# Shaping a nanobody against a YdhG-like protein

A surface that mixes charged, aromatic and polar groups poses a chemical problem: a binder must cover the greasy patches while replacing the hydrogen bonds that water supplies. Here the target is a YdhG-like domain-containing protein, and the binder is a nanobody. Every structure and binding effect described is computed, not measured.

Target sequence: MTMFAKVPDEYIEKLPEERKAAVSKLRETIKSNLPKGFEECINYKMIGFVVPHSLHPDGYHCDPKLPLPFINIASQKKFIALYHMGIYSNKALLDWFVAEYPRHVNTKLDMGKSCIRFKNINKIPYTLIAKLCQKMTPQDWITLYEQNIKNHEK

Starting nanobody: QVQLQESGGGLVQPGGSLRLSCAASGFTDPIFLMGWFRQAPGKEREFVAASFSHFGSTNYADSVKGRFTISTDNAKNTVYLQMNSLNSGDTAVYYCAATDDPDDVSEDEEDYDYWGQGTQVTVSS

Modelled complex:
């Protein structure tokens, strides 16, 4: 069982040495390019970027004590993962990302059902990820989330 | 320690429906990957469906898409498999599987650390 990190710096310190540089660069790319209002934390055992309760008091419908998730990154057994809930909830954003991807790296885009997978840590398209991070504000995400995801509760 | 208990198997006529349940205990983390696998006589165990409940992600084997639905009840730590339009090819022992260190929704049984003992589903003419 992987030991639980309490903060993002600790998460990175516990990684295999070969994963530290790539995860650190991915973290900094996201942190530097997200619109104001998202907060970095440990969320679901991963480095997370969330909408805090101060901006969305209802929190996450699955567990209201948790802030609304938006992005997570993790070093997984077989790949580095980027969980971007906005891209999985917005077809126009997804189509844009798919079309742009081959312009940035020569590896095939590998999207799972919940995350984008980077099996080759030397082929992470940081410039494209920076552009992706700029696409949605906290309010844009709250609106999409409430229209498309939260409404399934009622 | 995580433990999984399946229920809901049985005998059903072709075209019928069954709902399998998998009750989980020992979970310490809200992130959890749960899946269903099945093994027919003389065949290797195969993926059926999986759910990563916290992100709402699901995946289904092609042979069950549109007929089977995986869902969860987080209050009861239970995952369900609704099986509709059953045919003889669905006869198998169905296994619940889980891991508390998920990568993504996975079809590979190697990615699941915990397994139930199985429940028999028989579709008879």
């Amino acid at each position: 069982m992987t030991m639980f990190a309490k903060v993002p710096d600790e998460y990175i310190e516990k990684l295999p040495e070969e994963r530290k540089a790539a995860v650190s660069k991915l973290r900094e790319t996201i942190k530097s390019n997200l619109p104001k209002g998202f907060e970095e934390c440990i969320n679901y055992k991963m480095i997370g970027f969330v909408v805090p309760h101060s901006l969305h008091p209802d929190g996450y419908h699955c567990d209201p004590k948790l802030p609304l998730p938006f992005i997570n990154i993790a070093s997984q057994k077989k790949f580095i993962a980027l969980y971007h809930m906005g891209i999985y909830s917005n077809k126009a954003l997804l189509d844009w990302f798919v079309a742009e991807y081959p312009r940035h790296v020569n590896t095939k885009l590998d999207m799972g059902k919940s995350c984008i997978r980077f099996k080759n840590i030397n082929k992470i398209p940081y410039t494209l990820i920076a552009k992706l991070c700029q696409k949605m504000t906290p309010q844009d995400w709250i609106t999409l989330y409430e229209q498309n995801i939260k409404n399934h509760e009622k | 320690q995580v433990q999984l208990q399946e229920s809901g198997g049985g005998l059903v006529q072709p075209g019928g429906s069954l709902r399998l349940s998998c009750a989980a205990s020992g979970f310490t983390d809200p992130i959890f990957l749960m899946g269903w696998f099945r093994q027919a006589p003389g065949k290797e165990r195969e993926f059926v469906a999986a759910s990563f409940s916290h992100f709402g992600s699901t995946n289904y084997a092609d042979s069950v898409k549109g007929r089977f639905t995986i869902s969860t009840d987080n209050a009861k730590n239970t995952v369900y498999l609704q099986m509709n339009s059953l045919n003889s090819g669905d006869t198998a022992v169905y296994y619940c599987a889980a891991t508390d260190d998920p990568d993504d929704v996975s079809e590979d049984e190697e990615d699941y650390d915990y397994w139930g003992q199985g429940t028999q589903v028989t579709v008879s003419s």

Numbering runs sequentially along each chain, not by an antibody scheme. Mutations are always in the nanobody, whose binding loops are CDR1, CDR2 and CDR3. Each trial modifies the current lead, the best design so far.

## Trial 1

Problem: The starting design has no reliable placement on the target, so Asp101 in CDR3 has no known partners. What does mutating Asp101 to Ser do?

Solution: The variant is more likely to bind, by the model, and becomes the current lead. Ser101 makes no lasting target contact. Removing a charge may help this very acidic loop settle.

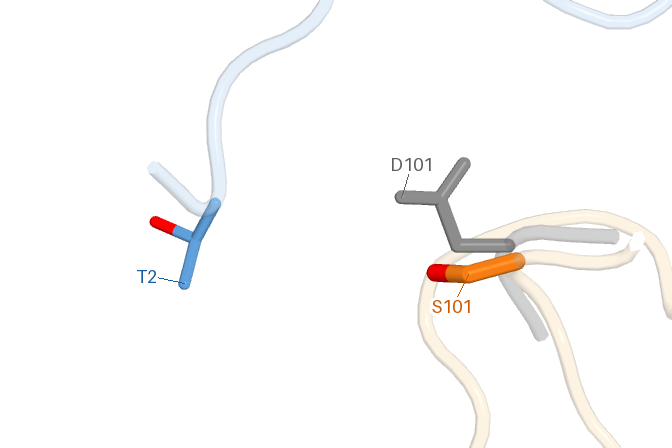
Asp101 to Ser near target Thr2, with the old side chain gray, the new one orange and target residues blue. Throughout, dashed lines are the polar contacts of just the one model drawn; the description keeps to bonds found in a majority of the models.

## Trial 2

Problem: CDR2's His54 touches target Tyr44 and Pro69 and hydrogen-bonds through its backbone to Tyr60. In CDR3, Asp100 and Asp103 make backbone bonds to target Lys45 and Tyr83 respectively, and Asp103 touches Gln76 and Phe79. Asp104 lies along target Gly112 to Cys115, bonding to Lys113 and Ser114 and pairing with Arg117. What follows from His54 to Gln, Asp100 to Glu, Asp103 to Tyr and Asp104 to Gln?

Solution: Predicted affinity is far lower, and no dependable pose remains. Disturbing Asp104's polar network is a plausible cause, but no mutation is isolated.

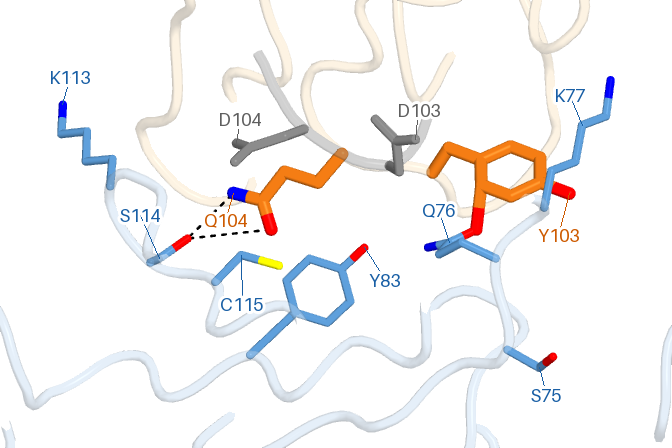
Asp104 to Gln and Asp103 to Tyr, with target Gln76, Tyr83, Lys113 and Ser114.

## Trial 3

Problem: Phe55 in CDR2 nestles against target Met46, Asn72, Tyr83, Met85 and Ser114. How does Phe55 to Leu fare?

Solution: It is predicted to impair binding, and the placement becomes uncertain. Leucine is also hydrophobic, but probably cannot fill this space as a broad, flat ring does.

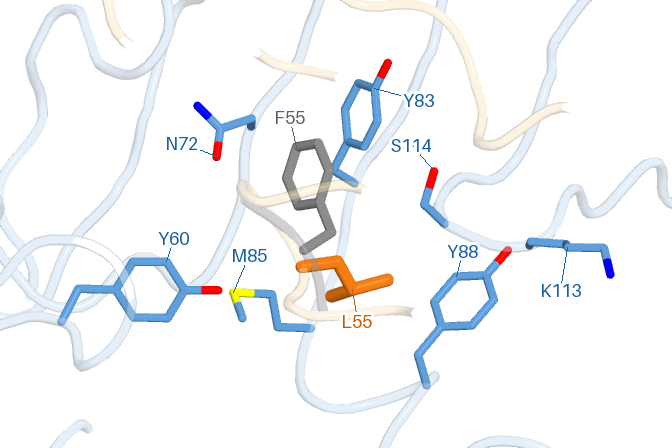
Phe55 to Leu, with target Asn72, Tyr83, Met85 and Ser114.

## Trial 4

Problem: Gly56 in CDR2 has no stable contact with the target. What happens with Gly56 to Lys?

Solution: By the model, the variant is much less likely to bind, and it finds no convincing pose. A charged side chain may be costly to accommodate beside Phe55's largely hydrophobic site.

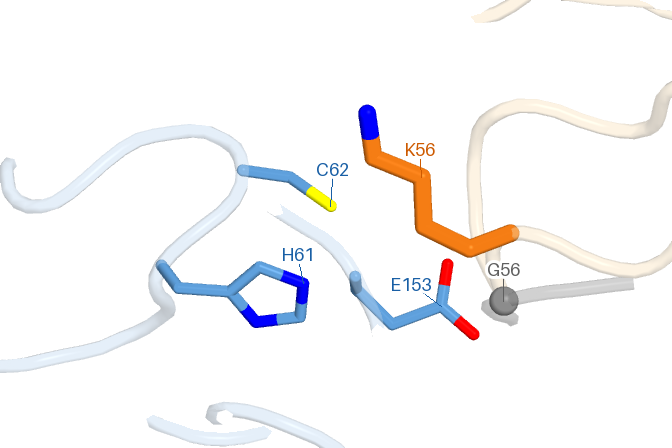
Gly56 to Lys, with target His61, Cys62 and Glu153.

## Trial 5

Problem: Gly56 still lacks a partner, while CDR3's Val105 rests on target Lys113. What comes of Gly56 to Ile with Val105 to Ile?

Solution: Predicted affinity is about the same, so the current lead stays. Ile105 still touches target Lys113, and Ile56 reaches Tyr60, His61, Met85 and Ile149. Position 56 apparently has room, which suggests that lysine's trouble was charge more than bulk.

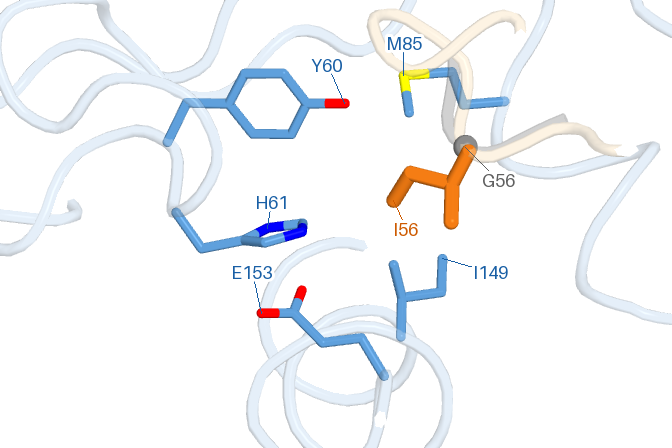
Gly56 to Ile, with target Tyr60, His61, Met85 and Ile149.

## Trial 6

Problem: Asp103 lies against target Gln76 and Phe79, its backbone bonded to Tyr83. What is the effect of Asp103 to Leu?

Solution: The mutation is predicted to impair binding. Leu103 only grazes target Gln76 and Tyr83. Asp100 gains a salt bridge to target Lys45, and Pro102 gains contact with Met46 and a backbone bond to Tyr83. In this setting, those gains seem not to repay the losses at 103.

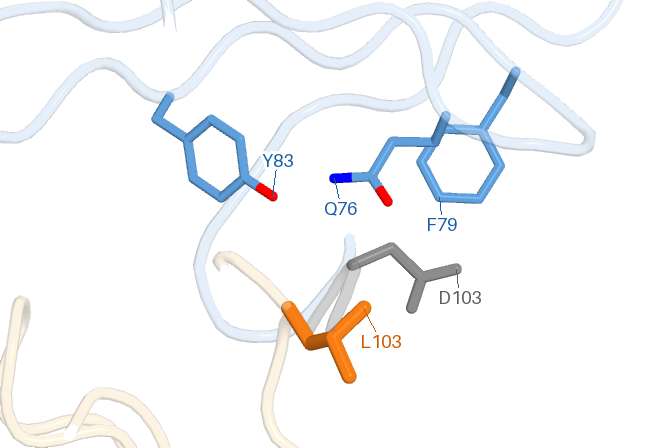
Asp103 to Leu, with target Gln76, Phe79 and Tyr83.

## Trial 7

Problem: In CDR2, His54 meets target Tyr44, Pro69 and Tyr60, while Ser57 touches Lys113 and hydrogen-bonds to its backbone and to Ser114. How do His54 to Pro and Ser57 to Thr affect the design?

Solution: Predicted affinity is higher, and both mutations enter the current lead. Pro54 keeps the target Tyr44 contact and backbone bond to Tyr60; Thr57 keeps the Lys113 contact and Ser114 bond. Several contacts disappear, including Asp104's salt bridge to target Arg117, so contacts do not explain the gain. These less flexible residues may steady CDR2.

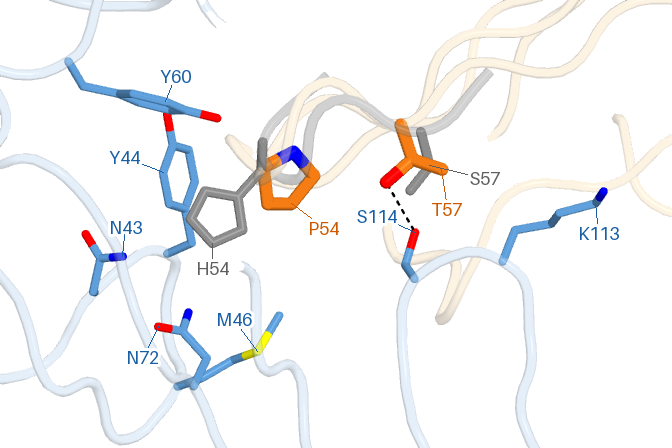
His54 to Pro and Ser57 to Thr, with target Tyr44, Tyr60, Lys113 and Ser114.

## Trial 8

Problem: Pro30 in CDR1 sits against target Tyr44 and Lys45, and Ser101 just brushes Lys45. What results from Pro30 to Asp with Ser101 to Val?

Solution: The pair is predicted to impair binding greatly, despite added contacts for Asn59 and Asp104. Val101 has no persistent partner, and Asp30 lands near target Asp63. Repulsion in this pose, along with the lost proline packing, may contribute.

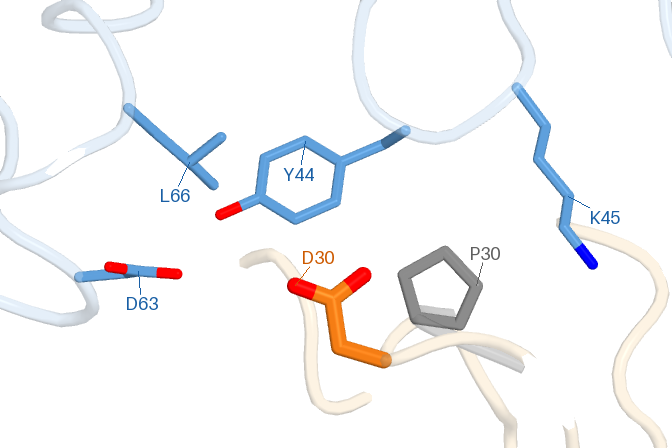
Pro30 to Asp, with target Tyr44, Lys45 and Asp63.

## Trial 9

Problem: CDR1's Pro30 and Ile31 touch target Tyr44, and Pro30 also meets Lys45. In CDR2, Phe52 contacts target Tyr83 and Ser114, while Thr57 touches Lys113 and bonds to Ser114. What about Pro30 to Leu, Ile31 to Gln, Phe52 to Val and Thr57 to Tyr?

Solution: The variant is far less likely to bind, by the model, and cannot be placed reliably. Shrinking 52 could leave a gap and enlarging 57 could crowd the interface, though the causes cannot be separated.

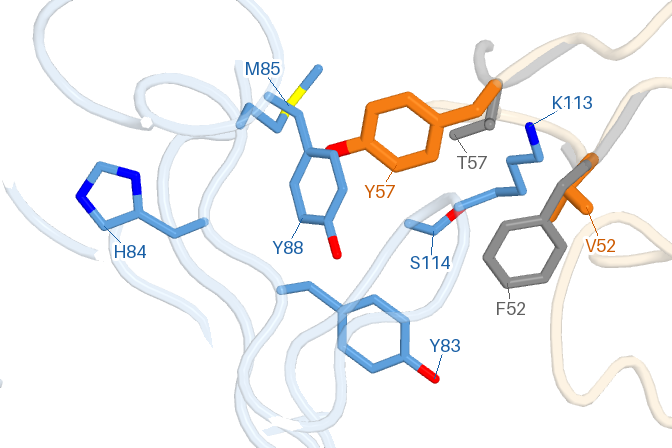
Thr57 to Tyr and Phe52 to Val, laid onto the earlier design's pose, with target Tyr83, Lys113 and Ser114.

## Trial 10

Problem: CDR1's Asp29 forms a salt bridge with target Lys45, and CDR2's Ser53 skims Tyr44 and Tyr60. Phe55 occupies its site by target Met46, Tyr83 and Met85, and Asp104 bonds to Lys113 and Ser114. What do Asp29 to Glu, Ser53 to Val, Phe55 to Ser and Asp104 to Ile do together?

Solution: Predicted affinity is much lower, with no trustworthy pose. Losing Phe55's ring is a likely contributor, given trial 3, and isoleucine's side chain cannot replace Asp104's hydrogen bonds.

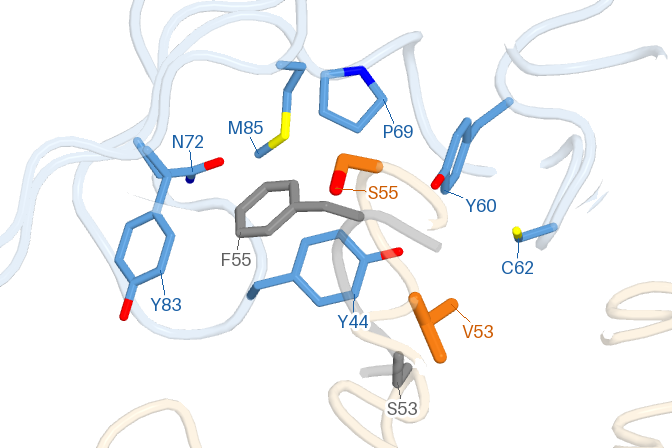
Phe55 to Ser and Ser53 to Val, with target Tyr44, Tyr60, Tyr83 and Met85.

## Trial 11

Problem: Pro30 rests on target Tyr44 and Lys45, Ser101 grazes Lys45, and CDR2's Asn59 grazes Lys113. Asp103 touches target Gln76 and Phe79, with a backbone bond to Tyr83. How does the design respond to Pro30 to Asp, Asn59 to Asp, Ser101 to Val and Asp103 to Leu?

Solution: The combination is predicted to improve binding, and all four mutations join the current lead. The pose shifts, and Asp59 forms a salt bridge with target Lys113. Leu103 now lies against target Gln76 and Phe79, while Asp30 and Val101 only brush Lys45 and Gln76 respectively. Pro102 gains contacts with target Lys45, Met46 and Gln76, though Phe52 leaves Ser114 and Phe55 leaves Asn72.

Three of these mutations appeared in variants with lower predicted affinity, so context seems to matter. The new salt bridge may favor a pose that accommodates them, but Asp59 is never tested alone.

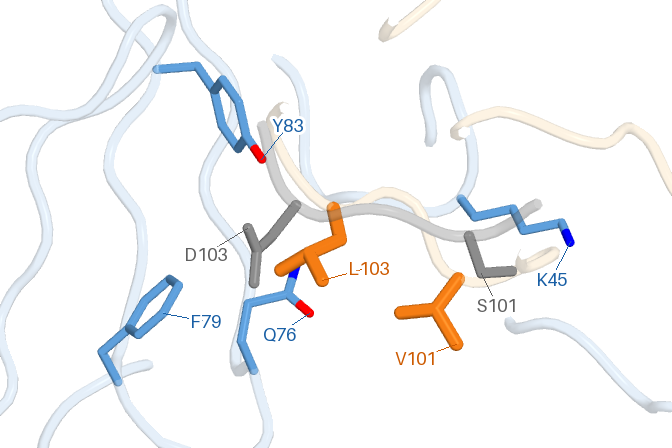
Asp103 to Leu and Ser101 to Val, with target Lys45, Gln76, Phe79 and Tyr83.

## Trial 12

Problem: Pro54 touches target Tyr44, and its backbone bonds to Tyr60. What does Pro54 to Leu change?

Solution: The variant is less likely to bind, by the model. Leu54 keeps both contacts and Phe52 regains target Ser114, but Phe55 loses Met46 and Pro69. Proline's rigidity may help aim the neighboring ring.

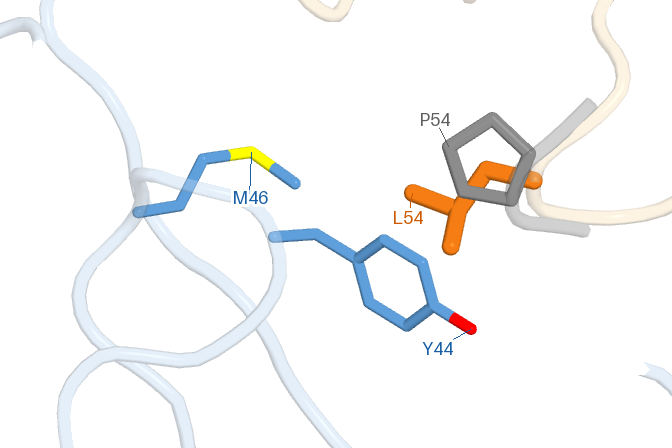
Pro54 to Leu, with target Tyr44 and Met46.

## Trial 13

Problem: Phe52 leans on target Tyr83, and Val101 lightly touches Gln76. Where do Phe52 to Leu and Val101 to Leu take the design?

Solution: Predicted affinity falls sharply. Leu52 merely skims target Tyr83 and Ser114, and Leu101 has no steady partner. The pose moves, pulling Phe32 and Pro102 off target Lys45 and Phe55 off Pro69. Lost aromatic packing at 52 may be responsible, although Leu101 could contribute.

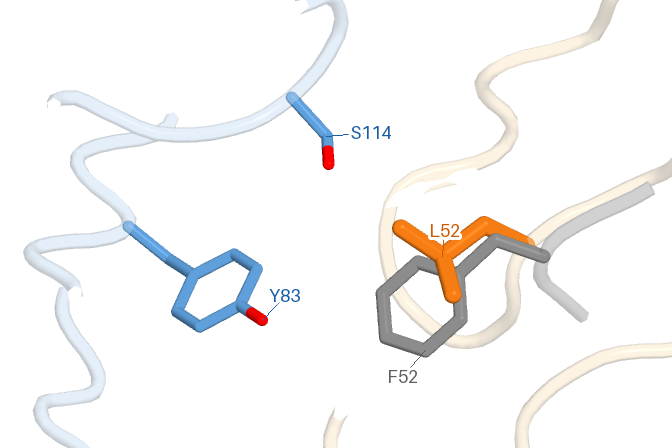
Phe52 to Leu, with target Tyr83 and Ser114.

## Trial 14

Problem: Phe32 in CDR1 lies against target Tyr44 and Lys45. What is the result of Phe32 to His?

Solution: This is predicted to impair binding. His32 keeps both partners, but CDR3's hydrogen bonds rearrange: Leu103 gains one to target Tyr83, Pro102 and Asp104 lose theirs, and Asp104 also releases Cys115. The smaller, more polar ring may support CDR3 less well.

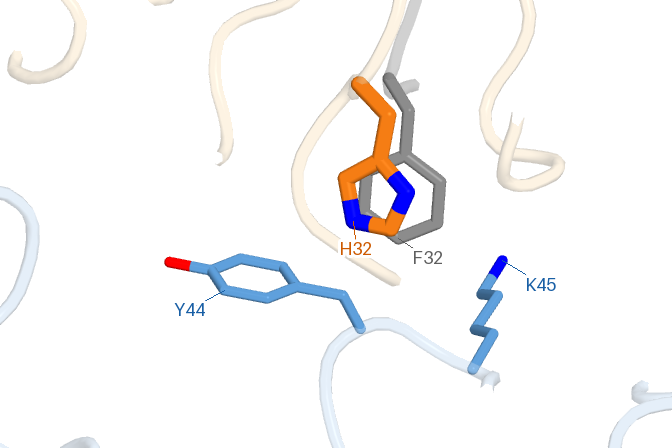
Phe32 to His, with target Tyr44 and Lys45.

## Trial 15

Problem: Phe32 covers target Tyr44 and Lys45. Asp104 hydrogen-bonds to the target backbone from Lys113 to Cys115, to Ser114's side chain and, through its own backbone, to Tyr83. How do Phe32 to Leu and Asp104 to Glu fare?

Solution: By the model, binding is much less likely. Leu32 loses target Lys45. Glu104 gains a salt bridge to target Arg117 and keeps the backbone bonds to Lys113 and Ser114, but drops the other hydrogen bonds. Aspartate's short reach may matter as much as its charge, though Leu32 may share the blame.

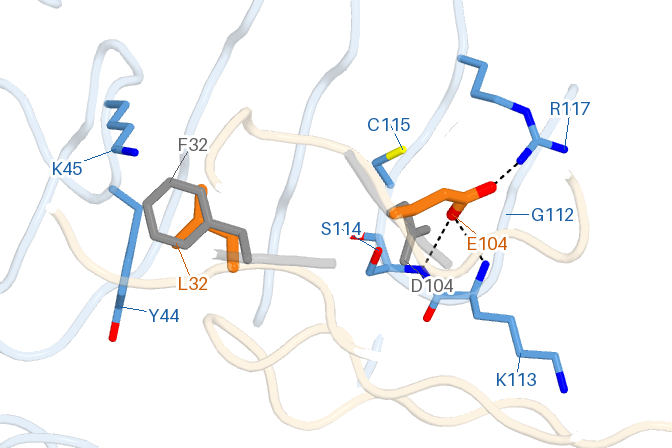
Asp104 to Glu and Phe32 to Leu, with target Tyr44, Lys45, Ser114 and Arg117.

## Trial 16

Problem: Asp29 touches target Phe4 and Lys45, and Asp104 holds its bonds to Tyr83 and Lys113 through Cys115. What follows from Asp29 to Arg with Asp104 to Tyr?

Solution: The pair is predicted to impair binding severely, leaving no credible pose. Arginine could repel target Lys45, and tyrosine is probably too bulky for aspartate's niche.

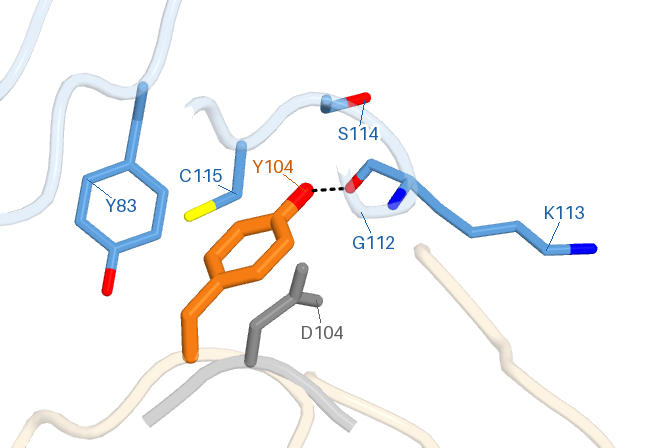
Asp104 to Tyr, with target Tyr83, Lys113, Ser114 and Cys115.

## What the predictions favor

The best design comes from trial 11, with a confidently modelled interface and far higher predicted affinity than the start. It carries Pro30 to Asp, His54 to Pro, Ser57 to Thr, Asn59 to Asp, Asp101 to Val (by way of Ser) and Asp103 to Leu.

Final nanobody: QVQLQESGGGLVQPGGSLRLSCAASGFTDDIFLMGWFRQAPGKEREFVAASFSPFGTTDYADSVKGRFTISTDNAKNTVYLQMNSLNSGDTAVYYCAATDVPLDVSEDEEDYDYWGQGTQVTVSS

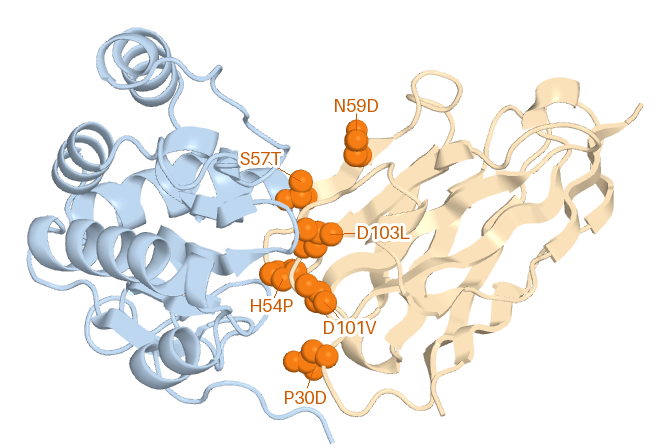
The final complex, with the target pale blue, the nanobody pale orange and side chains that differ from the start as orange spheres.

The predictions favor aromatic rings on the target's hydrophobic patches: Phe55 against Met46, Pro69, Tyr83 and Met85, Phe32 against Tyr44 and Lys45, and probably Phe52 against Tyr83. Rigid Pro54 suits the spot beside target Tyr44. Pro102 and Leu103 cover the surface around target Gln76, though leucine is favored only alongside other mutations.

The target loop from Lys113 to Cys115 appears to want short polar partners: Asp104 for its backbone, Thr57 for Ser114 and Asp59 for Lys113's charge. Every variant replacing Asp104 has far lower predicted affinity, although each carries other mutations too.

The predictions argue against shrinking the aromatic residues, putting lysine at 56, or bringing an acid close to target Asp63. They favor preserving the rings and the hydrogen-bond network over simply adding contacts.